# Side-chain changes in a minibinder against a Branchiostoma CARD protein

A tyrosine in a loop stood out at the site studied on the target, a CARD domain-containing protein from Branchiostoma. The site also took in neighbouring helices and a glycine-proline-proline loop.

Target sequence: MKDSLLQILQLHRLDLVVNLSYNIDTVVDYLYRGEVITREEKDTIICHGRQEDRVKCLLDILETKDDDAFYDFRDILVKTGPPHLPLLLDGKTCVSSDQSSKTTGKS

Starting binder, 87 residues: QNILNFSLEELKEWFKKQGKNGVKEFFKEVEKELGKKIFKKIMEKMDPEIVKKNLQKVAEEDPDKAVKYMKSYIEYFKAELLKELNQ

The predicted pose of the binder on its target:
Amino acid sequence: MKDSLLQILQLHRLDLVVNLSYNIDTVVDYLYRGEVITREEKDTIICHGRQEDRVKCLLDILETKDDDAFYDFRDILVKTGPPHLPLLLDGKTCVSSDQSSKTTGKS
Amino acid sequence: QNILNFSLEELKEWFKKQGKNGVKEFFKEVEKELGKKIFKKIMEKMDPEIVKKNLQKVAEEDPDKAVKYMKSYIEYFKAELLKELNQ
């Protein structure tokens, strides 16, 4: 997936781990049924005993996927909660003035 | 009182009083404050049965965590309300 989406996942990794752990099995099931992850990937995730480790495994797998996987993941979080997580994944910081890497003119 | 403006402590005290239907009553109070049209519009993006079931499970294991998640729902609903009012 593109770097801006990867940065969003990495920036919020701790929040995702803490707040998805209670719900991880539901989220994994939605991703599997939606064909975002394979059966082998699902089995790898649920093989972890600790729910926090399942979230970390899921995030590592998602980072290998395309942009559609990011948006499918976000939509699942809207459906299942807690709801502040999809707001973090919204990634609305892309403004037109930021398309120039030399906006400040220093470097 | 307006549940959208409750602090965590106010939500905690309110939730204690609700018994087994507390998660359901929480969303009813949110609907009361948002109005049916806006509440329905926001809830259409969710799976209400899964949301309620997950909050109920968290509440049984860690009621303080459930109240924190209810506060997160309040913040989400307030953000969505602002979008509706500004558009």
């Amino acid at each position: 997936m593109k770097d801006s989406l990867l940065q969003i996942l990495q920036l919020h990794r701790l929040d995702l781990v803490v707040n998805l752990s209670y719900n991880i099995d539901t989220v994994v099931d939605y991703l599997y049924r939606g064909e975002v992850i394979t059966r082998e990937e699902k089995d790898t995730i649920i093989c972890h005993g600790r729910q926090e480790d399942r979230v970390k495994c899921l995030l590592d797998i998602l980072e290998t996927k395309d942009d559609d996987a990011f948006y499918d993941f976000r939509d699942i979080l809207v459906k299942t909660g807690p709801p502040h997580l999809p707001l973090l994944l919204d990634g609305k910081t892309c403004v037109s003035s930021d398309q120039s890497s030399k906006t400040t003119g220093k470097s | 009182q307006n549940i959208l403006n409750f602090s965590l402590e106010e939500l905690k005290e309110w939730f204690k009083k609700q018994g087994k239907n507390g998660v359901k009553e929480f969303f009813k109070e949110v609907e009361k404050e948002l109005g049916k049209k806006i509440f329905k519009k926001i809830m259409e993006k969710m799976d209400p049965e899964i949301v309620k079931k997950n909050l109920q499970k968290v509440a049984e294991e860690d009621p303080d965590k459930a109240v924190k998640y209810m506060k997160s729902y309040i913040e989400y609903f307030k953000a969505e309300l602002l979008k509706e009012l500004n558009q």

All structures and effects came from comparing computed models, and none was measured. At the start, the binder's helix 4 lay against target Tyr22, Asn23, Thr26, Tyr30 and Thr80, and the preceding loop reached Tyr30 and Lys79. Its helix 5 met target Asn19, Tyr22 and Pro82 through His84. Each candidate was made from the best design so far, called the parent, and all changes were in the binder.

(1) The first candidate combined Y69E, Y73W and A79K in helix 5. Tyr69 had rested against target Asn19, Tyr22 and Pro82, and Tyr73 against Pro83, while Ala79 had no lasting contact. Together, the changes pushed predicted binding downward. The model could not place the binder reliably, so no single change could be blamed.

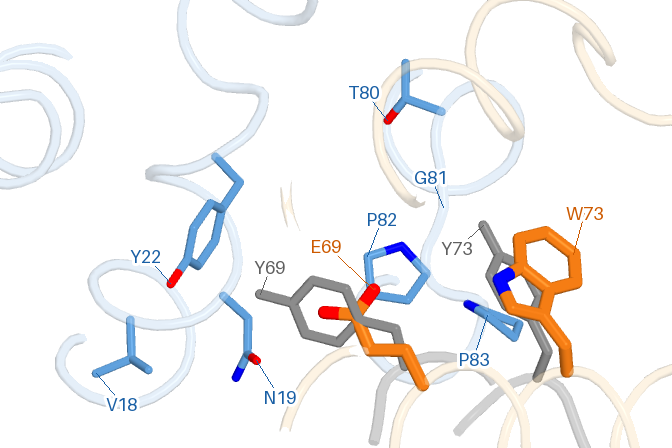
Y69E and Y73W near target Asn19, Tyr22, Pro82 and Pro83, with old side chains gray, new ones orange and target residues blue. The close-ups each come from a single predicted structure, whose polar contacts are dashed; some don't hold up in repeat predictions, and the text doesn't count them.

(2) K65V was paired with Y69E in helix 5. Lys65 had only grazed target Val18 and Ser21, whereas Tyr69 lay against Asn19, Tyr22 and Pro82. The predicted result was a loss of binding. No dependable arrangement emerged, but suspicion fell on Y69E, which both candidates so far shared and which replaced an aromatic packing surface with a charge.

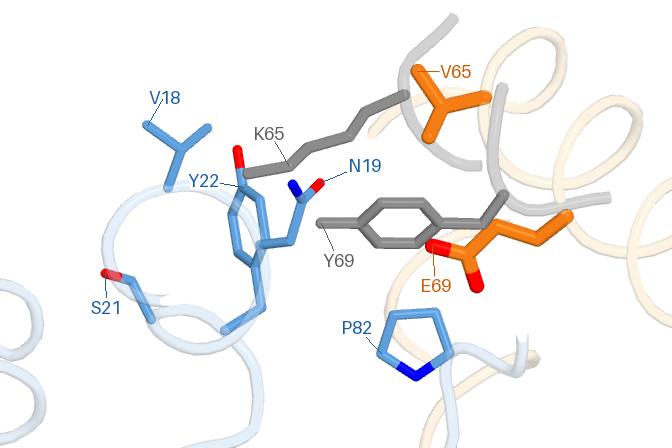
K65V and Y69E beside target Val18, Asn19, Tyr22 and Pro82.

(3) N2P, M46K and D47R changed loop residues. Asn2 had no regular partner, Met46 brushed target Val78 and Lys79, and Asp47 hydrogen-bonded to target Tyr30 and, backbone to backbone, to Lys79. Binding was expected to increase, and this candidate became the parent. Lys46 bonded to the backbone of target Val78, while Pro2 remained uninvolved. Arg47 lost the Tyr30 bond but kept the backbone one, packing against target Lys79 and Thr80 despite the lysine's like charge. Binder Ser72 and Tyr73 gained bonds to the backbones of target His84 and Gly81, respectively. The new bonds probably outweighed the repulsion, although no change was isolated.

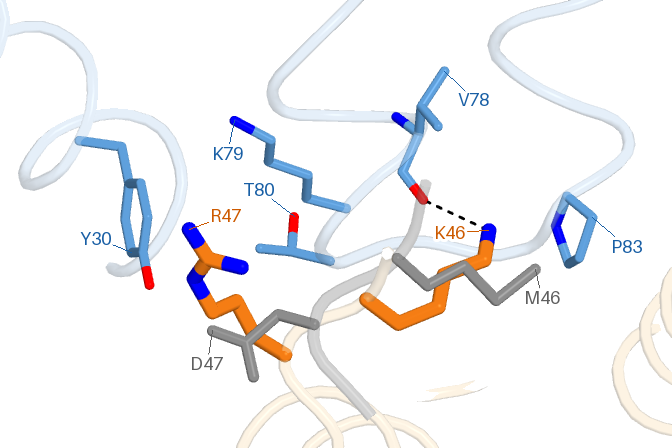
M46K and D47R with target Tyr30, Val78, Lys79 and Thr80.

(4) Y73W replaced a helix 5 tyrosine that had bonded to the backbone of target Gly81 and leaned on Pro82 and Pro83. The change left the modelled hold on the target tighter and was carried forward. Trp73 touched only Pro83, and binder Asn54 lost its hydrogen bond to target Asn23. The contacts did not explain the gain, though a broad indole may cover a proline ring better.

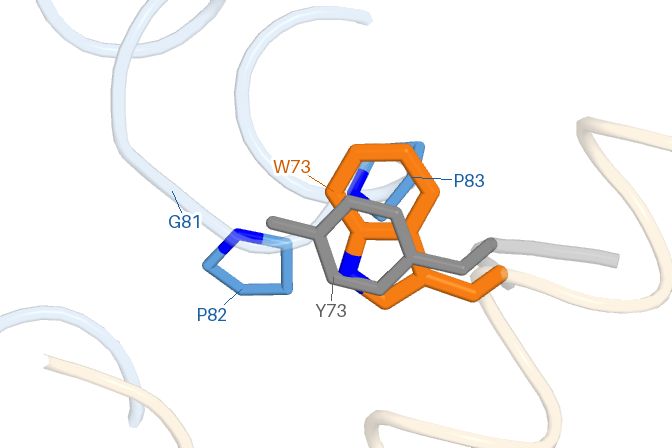
Y73W beside target Gly81, Pro82 and Pro83.

(5) K46Q in the loop accompanied K65R in helix 5. Lys46 had bonded to the backbone of target Val78, and Lys65 by now bonded to that of Val18 and touched Tyr22. The interface was predicted to bind far worse, and the complex was too uncertain to interpret. Losing the charge at position 46 was one possible cause, and the bulkier arginine another.

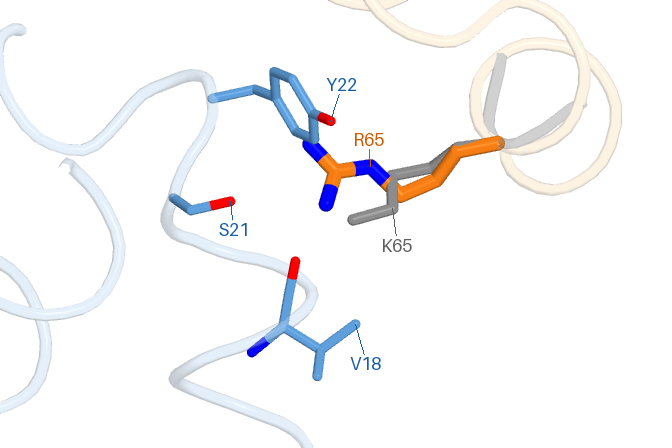
K65R overlaid on the parent's pose, near target Val18, Ser21 and Tyr22.

(6) Y69Q removed a helix 5 tyrosine that had hydrogen-bonded to target Asn19 and packed against Asn19, Pro82 and His84. Placed in the parent, it shifted computed binding unfavorably. Gln69 retained only the Pro82 contact, although binder Asn54 recovered its bond to target Asn23. A flexible amide apparently could not span this patch as the ring had.

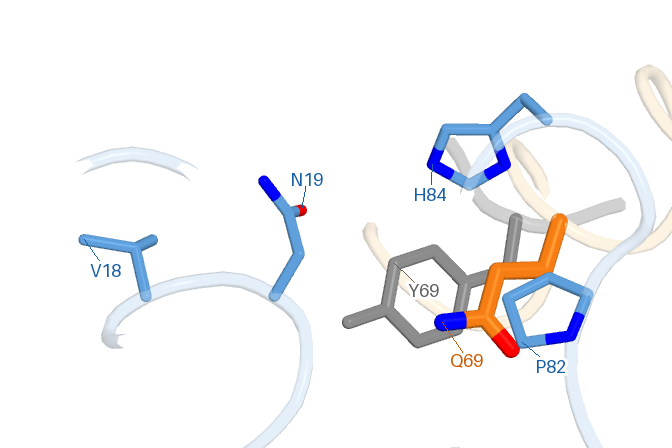
Y69Q among target Asn19, Pro82 and His84.

(7) N54S and V58K in helix 4 were combined with K65I. Asn54 had touched target Asn23, Val58 and Lys65 had met Tyr22, and Lys65 also bonded to the Val18 backbone. The combination drove predicted binding sharply downward, leaving no trustworthy placement. Shortening residue 54 or charging the nonpolar contact at 58 may have contributed, but the effects could not be separated.

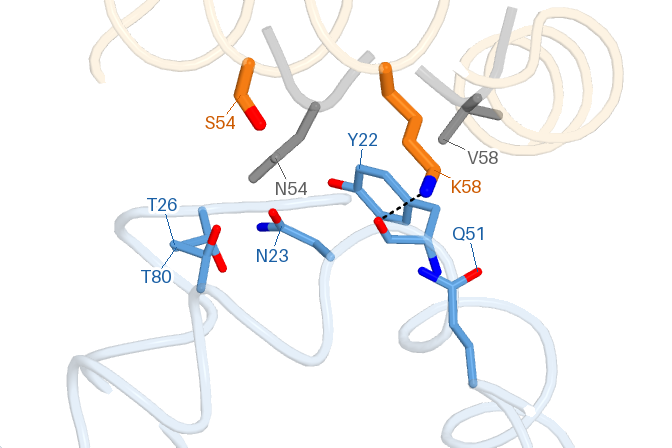
N54S and V58K near target Tyr22, Asn23, Thr26 and Thr80.

(8) K46A trimmed the loop lysine that had bonded to the backbone of target Val78. The prediction was a large loss of binding, and the binder found no settled position. Alanine has neither the reach nor the ammonium group to donate a side-chain bond to a backbone carbonyl, which suggested that Lys46 anchored the loop.

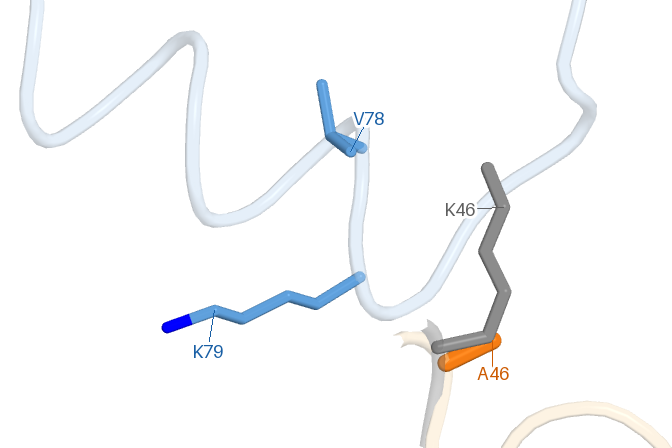
K46A overlaid on the parent's pose, beside target Val78 and Lys79.

(9) D62M, in the loop between helices 4 and 5, came with K65Y. Asp62 had skimmed target Tyr22, while Lys65 lay against it and bonded to the Val18 backbone. Binding was expected to fall far below the parent's. New contacts could not be assigned, though the larger side chains might have crowded Tyr22.

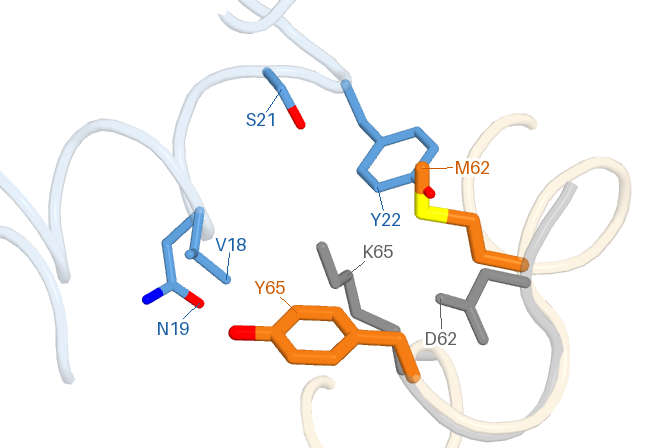
D62M and K65Y overlaid on the parent's pose, near target Val18 and Tyr22.

(10) I50W, N54K and V58A altered the face of helix 4. Ile50 had contacted target Tyr30 and Thr80, Asn54 had met Asn23, and Val58 had met Tyr22. The changes left the predicted hold much looser, with no credible geometry. Added bulk at positions 50 and 54 may have kept the helix from seating.

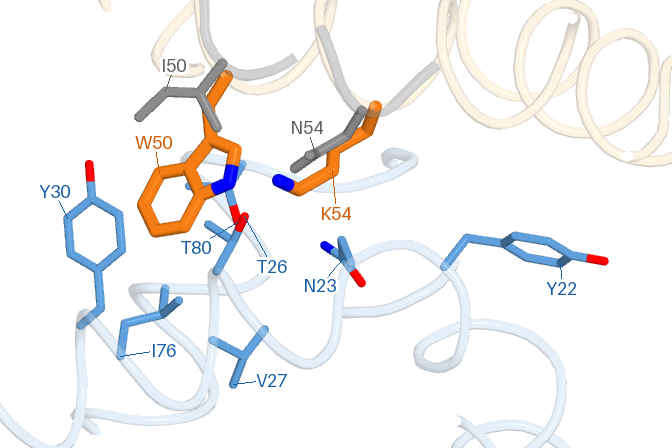
I50W and N54K overlaid on the parent's pose, with target Asn23, Thr26, Tyr30 and Thr80.

(11) Y76H exchanged a helix 5 ring that had rested on target Pro83. The interface was predicted to bind about as well as before, and the parent was retained. His76 also rested on Pro83, suggesting that a smaller ring sufficed and the hydroxyl added little.

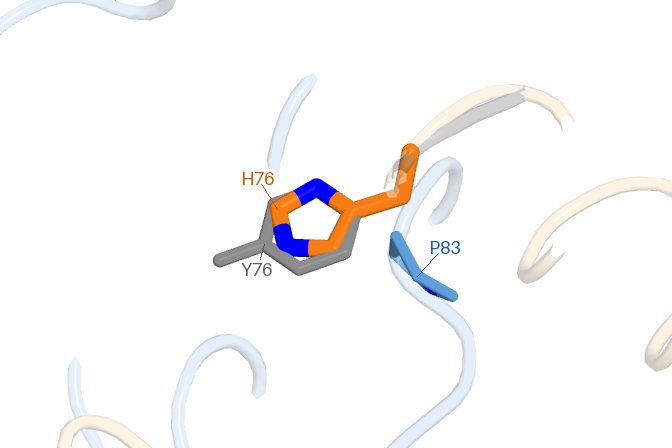
Y76H beside target Pro83, with the parent overlaid on the candidate's pose.

(12) R47E in the loop was joined by E61K in helix 4. Arg47 had shared a backbone bond with target Lys79 and sat close to its positive charge, and Glu61 had touched Tyr22. The pair shifted modelled binding favorably, and both changes were kept. Glu47 preserved the backbone bond and packing with Lys79, Lys61 stayed on Tyr22, and binder Asn54 gained hydrogen bonds to target Thr26 and the Thr80 backbone. Relief of charge repulsion was a plausible reason, but neither change was tested alone.

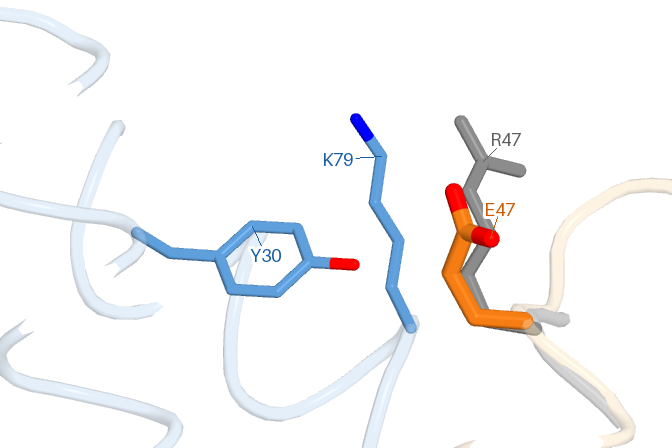
R47E with target Tyr30 and Lys79.

(13) Y69M replaced the helix 5 tyrosine, which now bonded to both the side chain and backbone of target Asn19 and packed against Asn19, Pro82 and His84. It pushed predicted binding steeply downward, and no reliable complex formed in the model. Taken with the glutamate and glutamine results, this implied that the patch favored a rigid ring bearing a hydroxyl.

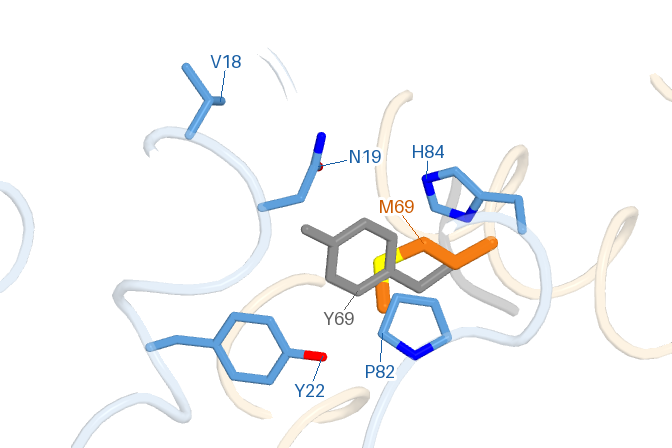
Y69M among target Asn19, Pro82 and His84.

(14) K65V was tried alone, at a helix 5 lysine whose only remaining partner was target Tyr22. The computed result was a gain in binding, and the candidate became the parent. Val65 touched the same tyrosine, perhaps offering a compact nonpolar surface with less flexibility to lose. This pointed further to Y69E as the liability in candidate 2, although the parents differed.

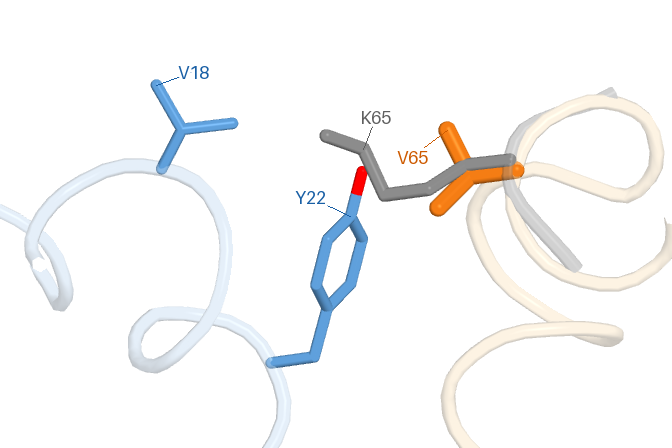
K65V beside target Val18 and Tyr22.

(15) E47V, N54L and D62W changed helix 4 and its flanking loops. Glu47 had engaged target Lys79, Asn54 had bonded to Thr26 and the Thr80 backbone, and Asp62 now bonded to Tyr22. Binding was expected to decrease greatly, and the binder's position became uncertain. Loss of the polar groups at 54 and 62 was a likely, though unisolated, cause.

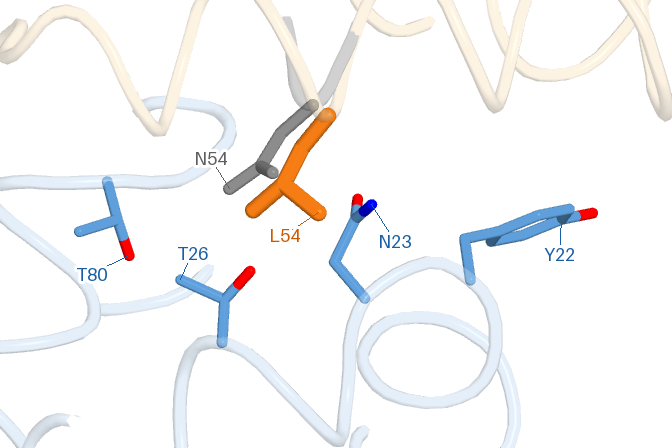
N54L overlaid on the parent's pose, near target Asn23, Thr26 and Thr80.

(16) I50F enlarged a helix 4 residue that had sat against target Thr80. It left the modelled hold far looser, with no convincing fit. As with the tryptophan in candidate 10, an aromatic ring was probably too large or poorly shaped for the space that isoleucine filled.

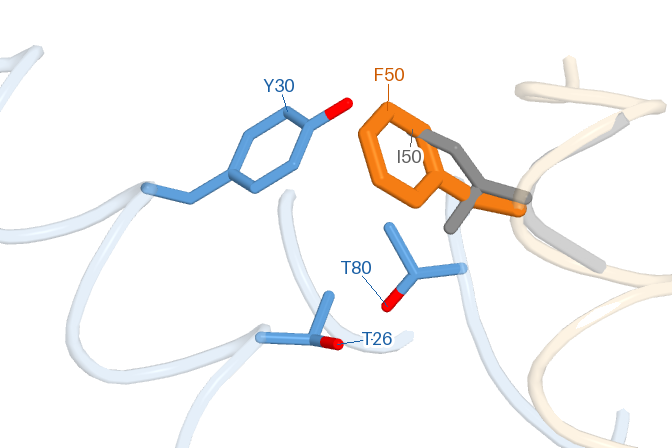
I50F overlaid on the parent's pose, with target Thr26, Tyr30 and Thr80.

(17) D62M alone replaced the loop aspartate that had touched and hydrogen-bonded to target Tyr22. The interface was predicted to bind much worse. Met62 still lay against the tyrosine, but the bond was gone, suggesting that packing could not substitute for a carboxylate accepting a bond from the hydroxyl. This change may also have contributed to the result for candidate 9.

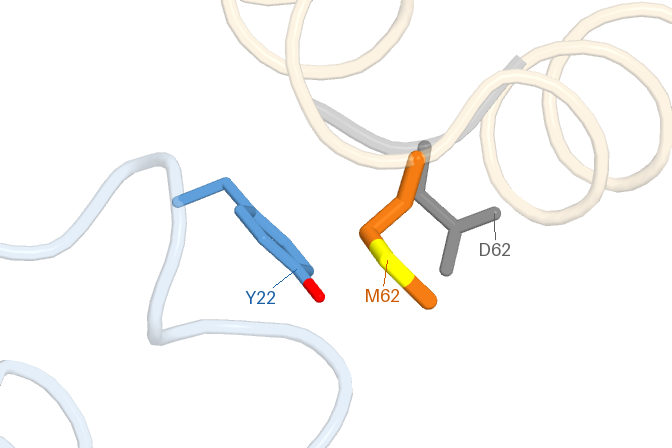
D62M beside target Tyr22.

(18) K46E in the loop was combined with N54K in helix 4. Lys46 had bonded to the backbone of target Val78, while Asn54 touched Asn23 and bonded to Thr26 and the Thr80 backbone. The pair shifted predicted binding very unfavorably, and no new contacts could be trusted. Either change could have been responsible, since glutamate cannot donate the lysine's bond and lysine is much longer than asparagine.

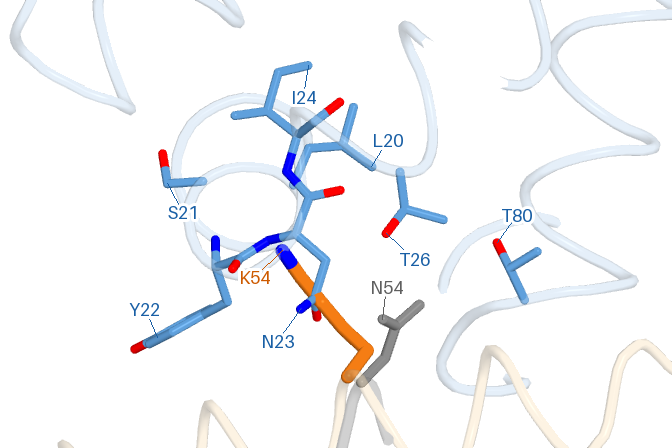
N54K overlaid on the parent's pose, near target Tyr22, Asn23, Thr26 and Thr80.

The best design overall was candidate 14, which carried N2P, M46K, D47E, E61K, K65V and Y73W. It was predicted to bind far better than the starting binder, and its interface was modelled with confidence.

Final sequence: QPILNFSLEELKEWFKKQGKNGVKEFFKEVEKELGKKIFKKIMEKKEPEIVKKNLQKVAEKDPDVAVKYMKSWIEYFKAELLKELNQ

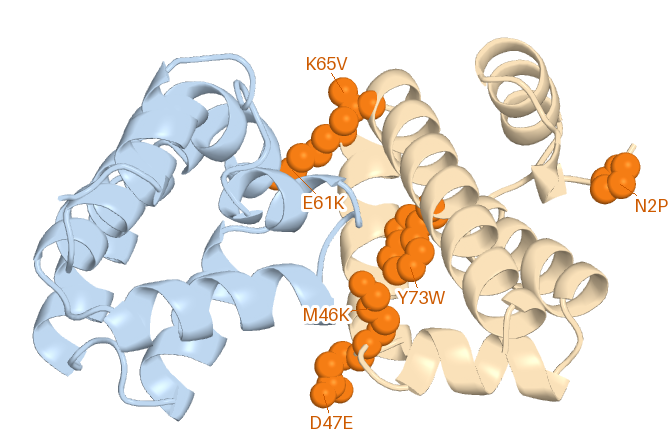
The final complex, with the target pale blue, the binder pale orange and side chains that differ from the start as orange spheres.

The predictions favored a binder that surrounded target Tyr22 with packing contacts and a hydrogen-bond acceptor. Binder Val58, Lys61 and Val65 supplied packing, with valine preferred to lysine at 65, while Asp62 supplied the bond. Along the target stretch from Val78 to Thr80, they favored a long, positive donor at binder position 46 and compact aliphatic packing from Ile50, accompanied by the untested Val51. A small amide at 54 bridged target Thr26 and Thr80, and residue 47 kept its backbone bond to target Lys79 as aspartate, arginine or glutamate. Preferences at 47, 54, 58 and 61 were less certain, because those positions changed only in combinations.

Around the target's prolines, the predictions favored rings: tyrosine at binder position 69 to link Asn19 with Pro82 and His84, tryptophan at 73, and either tyrosine or histidine at 76 against Pro83. Binder Ser72, never varied, added hydrogen bonding to target His84. The changes to avoid, as modelled, were truncating Lys46, placing an aromatic ring at 50, removing the ring at 69 and trading the hydrogen bond at 62 for nonpolar contact alone.